# Mutations in a helical minibinder against Streptomyces Immunity protein 21

The target, Immunity protein 21 from Streptomyces, is modelled with this sequence: MRQRAIEGREWLETDGGPFLLAPVSLLPSWTGYEGDYDLVIEGTDAGRSECYLLPGRNVVVLGDEPLATTVMEARSLIVQWIHSDSEDDLRVHASEVDLDSIAWREGPLLESDGCLALMDAALPGAEATEDSVFVLEHDAGTFRVDSAEVPLAPHCAAKLHRLVPVKAS

The starting binder is an 86-residue miniprotein: MLKKEEKAEKKKLRKKFKKKMMSEIDSILEGLDEDEVEETSDELEEFLKENLQESGLFTEEEIEKITKRILKSRAEYYRKRKKAAQ

Computed backbone of the complex, before any changes:
Amino acid sequence: MRQRAIEGREWLETDGGPFLLAPVSLLPSWTGYEGDYDLVIEGTDAGRSECYLLPGRNVVVLGDEPLATTVMEARSLIVQWIHSDSEDDLRVHASEVDLDSIAWREGPLLESDGCLALMDAALPGAEATEDSVFVLEHDAGTFRVDSAEVPLAPHCAAKLHRLVPVKAS
Amino acid sequence: MLKKEEKAEKKKLRKKFKKKMMSEIDSILEGLDEDEVEETSDELEEFLKENLQESGLFTEEEIEKITKRILKSRAEYYRKRKKAAQ
């Protein structure tokens, strides 16, 4: 299956809030700053600072910080910038880290119909464009969204998320 | 018939300008307390609209939407940081 990713090594940024991960089919109904983002604000006010499933929605919020975000499709990895000397430096280190050595925090379950969208949670889904969304393609099913903050090198750290297929569905 | 390279360059300029705008907004918000962030919302809105308009990179519809999105998400981020710092 072909992945729809932003061309090259581009990083997505938000307008001040966290990213979400949700099925592409849900985007037309996601109102972002016009309404649904209030649910994200409520989660933050309730102390949800980690990757979590939005109550009553098939939407995962990737923490509470506006970290620049990219994907590494070859590793099925979402990479969020904590600090680095450069984009290329962070990307190289993330490509080399031993994913099996990471102390992953197991996260929420997310249902997918084969295409997940990664975008600014404040963005209305109807306004999403190829410049503002990463589309991740995969087999349909249930995925656990694991997270970890990883010191990749002395001056390079990232928050990583991985999608782990779950056979219980 | 527009050149593919001109469209890609405009996309880069728009992204760079928004990043500059966010940096300027951050500078303003850093100096305010929680109540002041709420009180300056109209002024921040006008600041954002004027700068986005002067850039020539955005349509009026885009300016309205981008401004609302930034105010909703970015100002709330700082308001919570100010509250937590008390």

The site is rich in acidic residues. Binder helix 1 lies along a target loop carrying Glu10, Glu13, Asp15 and Gly16. Helix 3 meets the same loop and also reaches target Tyr33, Tyr37, Asp38, Asp45 and Glu127.

All structures and binding effects described here are computed, and would need experiments to confirm them. Each variant carries mutations in the binder and is compared with the parent sequence, the best design up to that point.

## Ser73 to Asp and Tyr77 to Lys

With Ser73 to Asp and Tyr77 to Lys, the binder is predicted to hold the target far less firmly. No reliable complex emerges. In the parent, Ser73 hydrogen-bonds to the backbone of target Asp15, while Tyr77 only grazes target Gly16. Adding a carboxylate beside target Asp15 plausibly causes repulsion, although the two mutations cannot be separated.

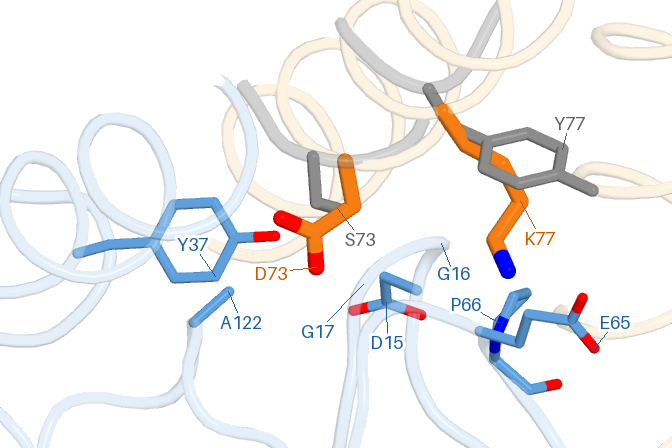
Ser73 to Asp and Tyr77 to Lys are overlaid on the parent pose, with old side chains gray, new ones orange and target residues, including Asp15, Gly16 and Tyr37, blue. Throughout, dashed lines are the polar contacts of just the one model drawn; the description keeps to bonds found in a majority of the models.

## Lys65 to Phe and Arg69 to Gln

After Lys65 to Phe and Arg69 to Gln, the binder is expected to hold on far more loosely than the parent sequence does. It cannot be placed with confidence. Both original residues form salt bridges with target Glu127, and Arg69 also pairs with target Asp15, so neutralizing them probably removes important attraction.

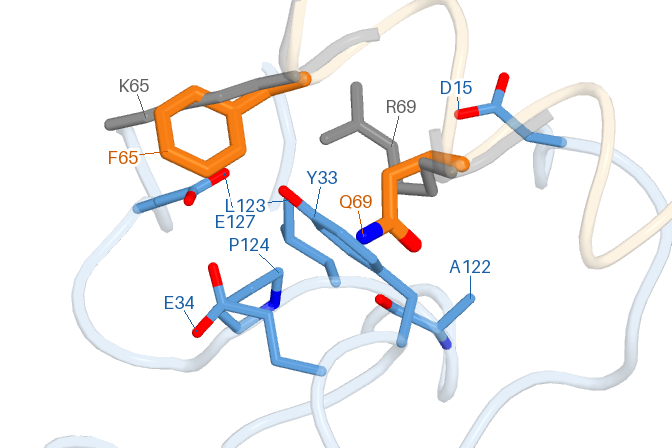
Lys65 to Phe and Arg69 to Gln are overlaid on the parent pose near target Asp15, Tyr33 and Glu127.

## Lys68 to Met and Arg74 to Tyr

The variant with Lys68 to Met and Arg74 to Tyr is predicted to bind less strongly. Like their predecessors, Met68 rests on target Tyr33 and Tyr74 on target Gly16, while binder Ser73 switches its hydrogen bond from target Asp15 to Tyr37. Since the packing persists, the cost may lie in losing positive charge near an acidic surface.

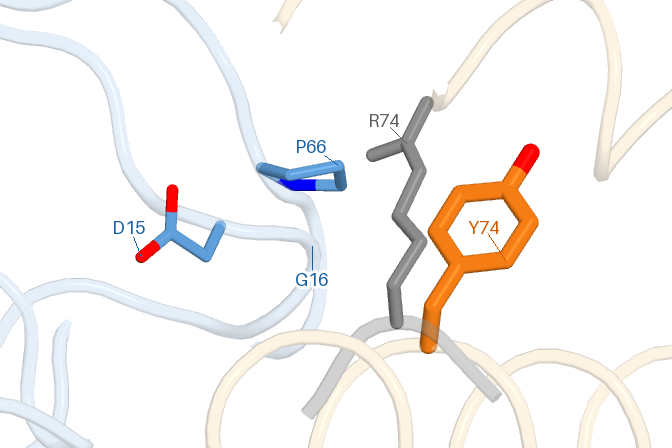
Arg74 to Tyr is shown with target Asp15, Gly16 and Pro66.

## Lys68 to Leu, Arg69 to Lys and Arg74 to Trp

With Lys68 to Leu, Arg69 to Lys and Arg74 to Trp, predicted binding weakens. Leu68 and Trp74 keep the original packing partners. Lys69 still pairs with target Asp15, but exchanges target Glu127 for Asp120 and loses target Leu123. Lysine may be unable to span the partners reached by arginine's broader guanidinium group.

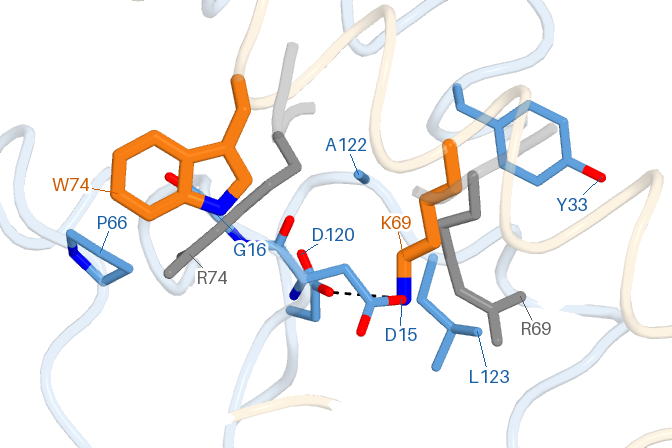
Arg69 to Lys and Arg74 to Trp are shown with target Asp15, Gly16, Asp120 and Leu123.

## Lys68 to Trp, Lys72 to Leu and Tyr77 to Trp

With Lys68 to Trp, Lys72 to Leu and Tyr77 to Trp, the modelled binder holds the target about as firmly. Trp68 stays against target Tyr33, and Trp77 makes only glancing contact. Leu72 gives up a salt bridge to target Asp38 but adds packing against target Tyr37 and Ile41, which may compensate. The starting design remains the parent.

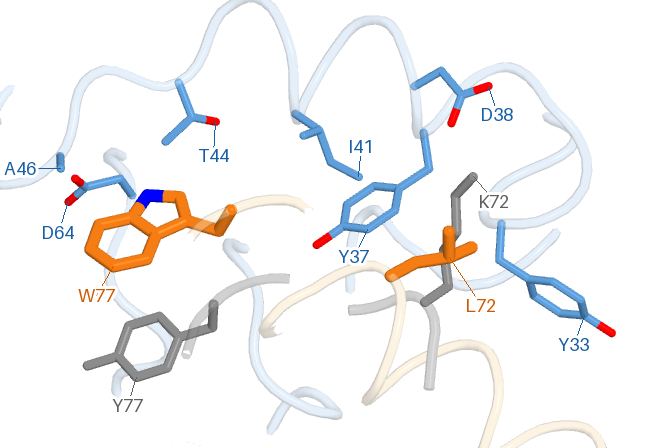
Lys72 to Leu and Tyr77 to Trp are shown with target Tyr37, Asp38, Ile41 and Asp64.

## Lys19 to Arg and Glu76 to His

After Lys19 to Arg and Glu76 to His, the binder is predicted to hold on far more tightly than the parent sequence does. Arg19 keeps the salt bridge to target Glu13 and adds packing against it. Whereas Glu76 only brushes target Ile41, His76 lies against target Ile41 and Thr44 and hydrogen-bonds to target Asp45. Removing an acid from this patch may also relieve repulsion. Either mutation could contribute, and both are carried forward.

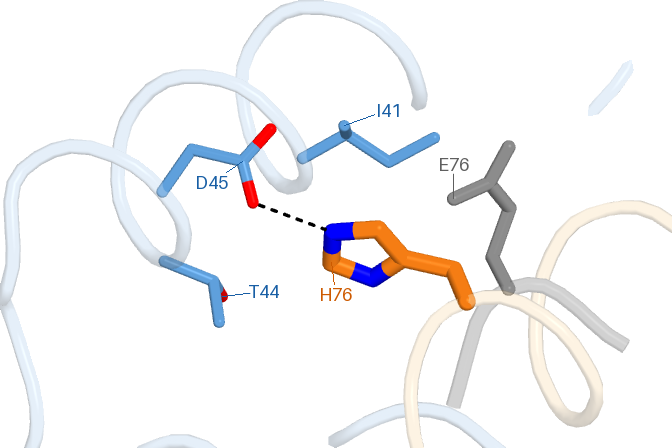
Glu76 to His is shown with target Ile41, Thr44 and Asp45.

## Lys18 to Phe and Lys72 to Ala

The variant with Lys18 to Phe and Lys72 to Ala is expected to bind far less strongly. Position 18 loses its salt bridge to target Asp15, and position 72 its bridge to target Asp38. Unlike the earlier leucine, Ala72 scarcely reaches target Tyr33, Tyr37 or Ile41, so it probably offers little in exchange.

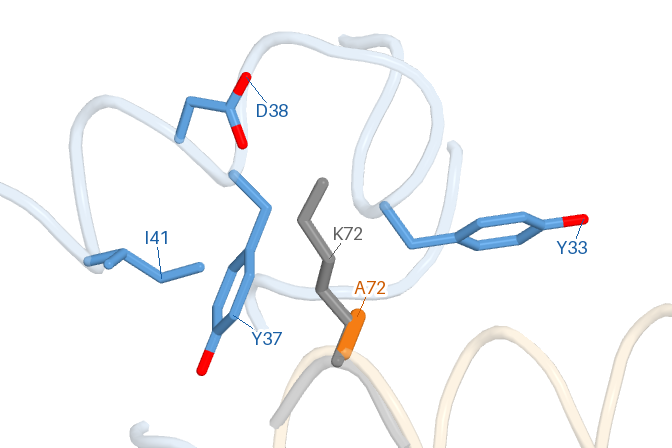
Lys72 to Ala is shown with target Tyr33, Tyr37, Asp38 and Ile41.

## Met1 to Gly, Ser73 to Val and Arg81 to Leu

With Met1 to Gly, Ser73 to Val and Arg81 to Leu, computed binding weakens sharply. Val73 sits against target Asp15, Gly16 and Tyr37 but lacks serine's hydrogen bond. Binder positions 1 and 81 make no lasting target contact before or after, and the contacts do not establish which mutation causes so large a loss.

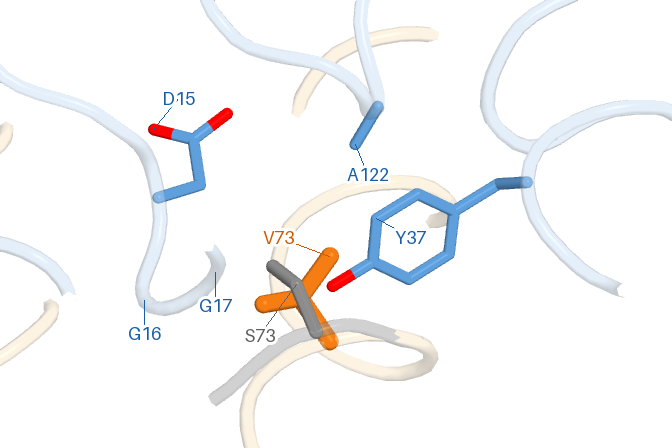
Ser73 to Val is shown with target Asp15, Gly16 and Tyr37.

## Lys18 to Arg, Arg69 to Glu and Tyr77 to Leu

With Lys18 to Arg, Arg69 to Glu and Tyr77 to Leu, the binder is predicted to hold the target far less firmly. Arg18 preserves the bridge to target Asp15, while Leu77 loses packing against target Glu65 and Pro66. The likeliest cause is Glu69, which replaces arginine's salt bridges with a negative charge close to target Asp15 and Asp120.

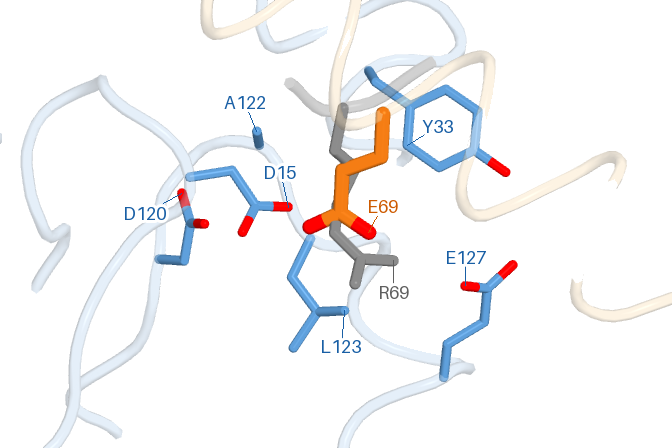
Arg69 to Glu is shown with target Asp15, Asp120 and Glu127.

## Lys18 to Met, Ser73 to Gln and Arg74 to Phe

After Lys18 to Met, Ser73 to Gln and Arg74 to Phe, the modelled binder holds on far more loosely than the parent sequence does. Met18 cannot form the bridge to target Asp15, and Phe74 loses stable contact with the target. The longer Gln73 reaches target Ala122 and may crowd binder Arg69, which no longer packs against target Asp15 or Leu123.

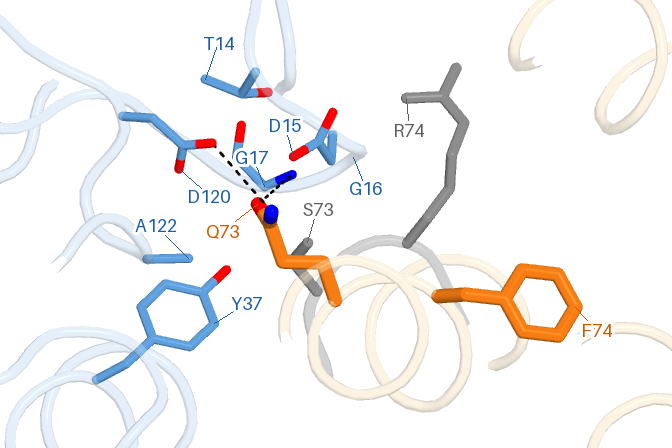
Ser73 to Gln and Arg74 to Phe are shown with target Asp15, Gly16, Tyr37 and Ala122.

## Met1 to Ser, Thr40 to Ala and Ser73 to Ala

The variant with Met1 to Ser, Thr40 to Ala and Ser73 to Ala is predicted to bind about as strongly. Binder positions 1 and 40 do not engage the target. Ala73 keeps the packing against target Gly16 and Tyr37 without serine's hydrogen bond, suggesting that the bond is dispensable. The parent sequence is unchanged.

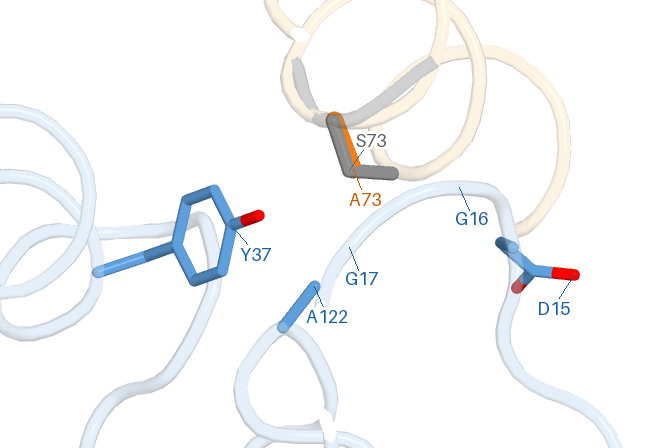
Ser73 to Ala is shown with target Asp15, Gly16 and Tyr37.

## Met1 to Gly, Met22 to Ile and Ser73 to Val

With Met1 to Gly, Met22 to Ile and Ser73 to Val, predicted binding improves. Ile22 lies against target Asp15, as methionine does. Val73 fits against target Gly16 and Tyr37, and binder Arg74 gains a hydrogen bond to the backbone of that glycine. All three mutations are carried forward.

The earlier variant containing Gly1 and Val73 fares far worse from the same parent. The difference therefore lies in gaining Ile22, keeping Arg81, or both, and valine cannot be credited on its own.

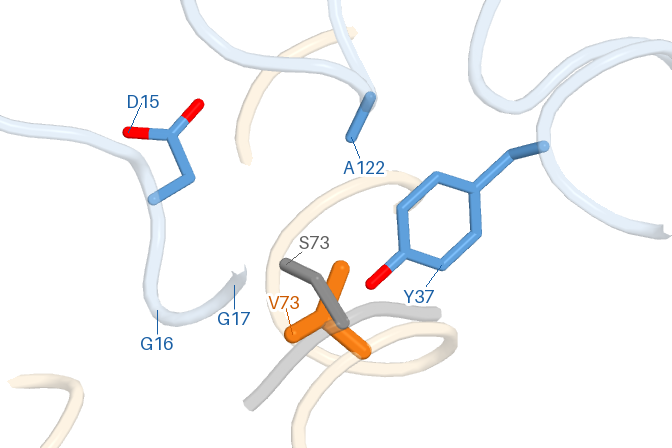
Ser73 to Val is shown with target Asp15, Gly16 and Tyr37.

## Lys15 to Leu and Lys65 to Glu

With Lys15 to Leu and Lys65 to Glu, the binder is expected to hold the target less firmly. Leu15 loses the hydrogen bond to the backbone of target Trp11. Binder Glu65 still touches target Glu127, but like charges now replace a salt bridge. Binder Lys11 also loses its bridge to target Asp131, and any of these changes could contribute.

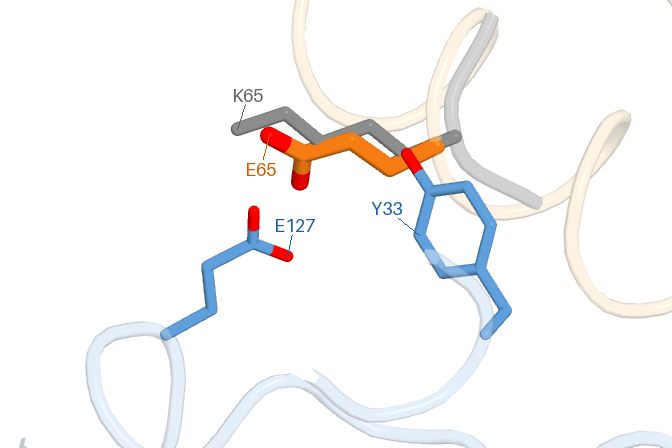
Lys65 to Glu is shown with target Tyr33 and Glu127.

## Asp33 to Thr, Ser41 to Glu and Phe47 to Trp

After Asp33 to Thr, Ser41 to Glu and Phe47 to Trp, the binder is predicted to hold on more loosely than the parent sequence does. These positions, in a binder loop and helix 2, have no persistent target contacts to explain the result. An indirect effect on how the helices pack is possible.

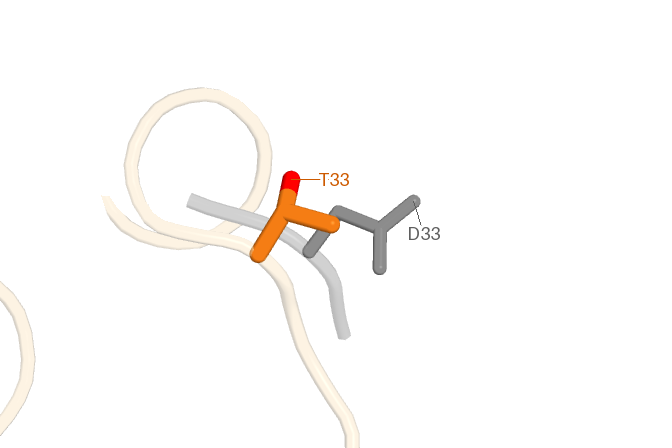
Asp33 to Thr is shown with no target residue near enough to draw.

## Arg69 to Lys and Arg74 to His

The variant with Arg69 to Lys and Arg74 to His is expected to bind far less strongly. Lys69 again trades target Glu127 for Asp120 and loses target Leu123. His74 loses the hydrogen bond to target Gly16, while binder His76 bonds to target Tyr37 and Thr44 instead of Asp45. Arginine's reach may matter at either mutated position.

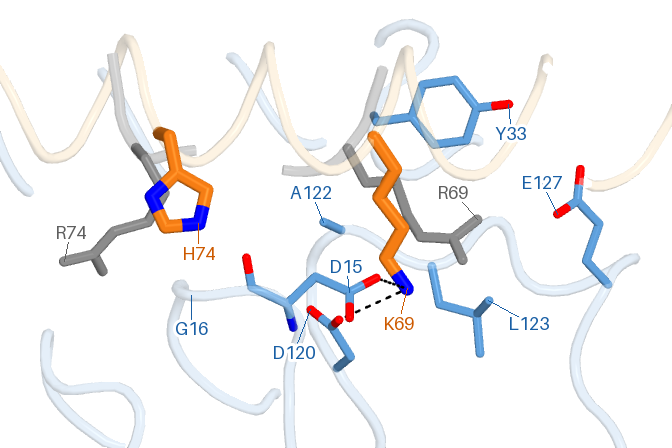
Arg69 to Lys and Arg74 to His are shown with target Asp15, Gly16, Asp120 and Glu127.

## Lys18 to Phe, Lys68 to Gln and Arg74 to Lys

With Lys18 to Phe, Lys68 to Gln and Arg74 to Lys, computed binding weakens greatly. Phe18 touches target Asp15 without pairing with its charge, Gln68 stays on target Tyr33, and Lys74 bonds to the backbone of target Asp15 instead of Gly16. Binder Arg69 also loses its bridge to target Glu127 and His76 its bond to target Asp45, suggesting a wider disturbance.

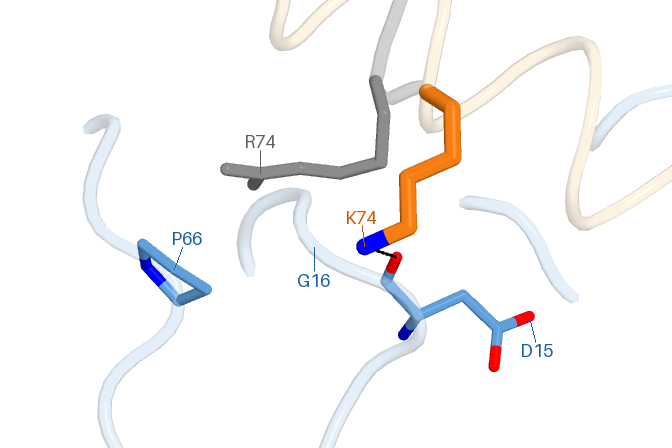
Arg74 to Lys is shown with target Asp15, Gly16 and Pro66.

## Lys65 to Ile and Lys68 to Met

With Lys65 to Ile and Lys68 to Met, the binder is predicted to hold the target far less firmly. The complex is too uncertain to assign new contacts. Isoleucine cannot reproduce the salt bridge from Lys65 to target Glu127, and removing both lysines probably reduces attraction to the acidic site.

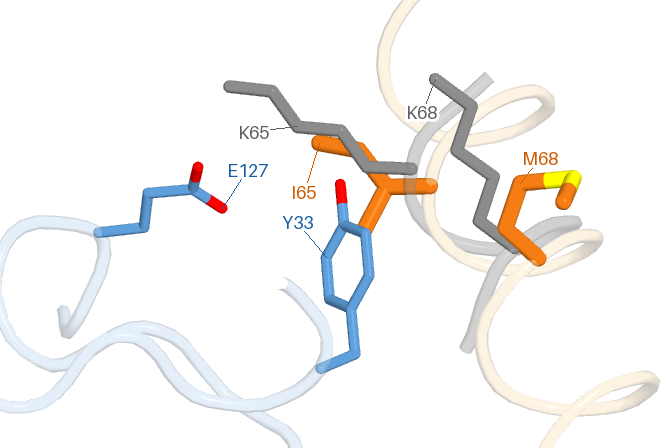
Lys65 to Ile and Lys68 to Met are overlaid on the parent pose near target Tyr33 and Glu127.

## The resulting design and what the target favors

The best design overall has this sequence: GLKKEEKAEKKKLRKKFKRKMISEIDSILEGLDEDEVEETSDELEEFLKENLQESGLFTEEEIEKITKRILKVRAHYYRKRKKAAQ

It combines Met1 to Gly, Lys19 to Arg, Met22 to Ile, Ser73 to Val and Glu76 to His. Its interface is modelled with confidence, and it is predicted to bind far better than the starting design.

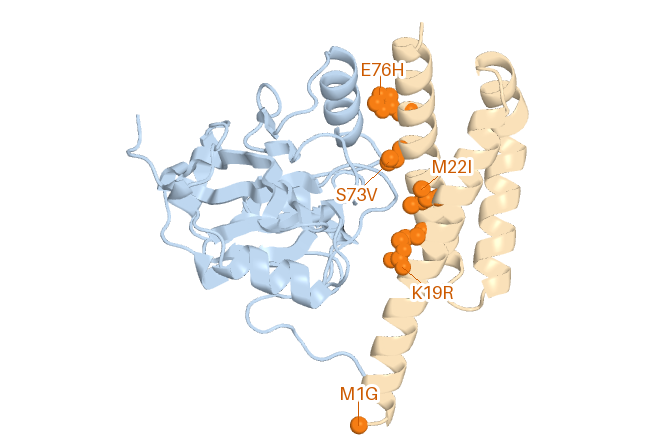
The whole complex shows the target in pale blue, the binder in pale orange and side chains that differ from the start as orange spheres.

The predictions favor a positively charged binder face organized around target Asp15, although each position's role is inferred from combined mutations. On helix 1, Lys11 pairs with target Glu10 and Asp131, Lys18 with target Asp15 and Arg19 with target Glu13, while Lys15 bonds to the target backbone and Ile22 supplies packing. On helix 3, they favor Lys65 beside target Glu127, Arg69 spanning target Asp15 and Glu127, and Arg74 at target Gly16, with Lys80 reaching target Asp64.

Among these charges, the predictions favor a compact, uncharged residue at binder position 73, a side chain at 72 long enough to pack against target Tyr33, and histidine at 76 facing target Ile41, Thr44 and Asp45. They disfavor designs that place acids at 65, 69 or 73, replace the arginines at 69 and 74, or give up salt bridges without gaining substantial packing in return.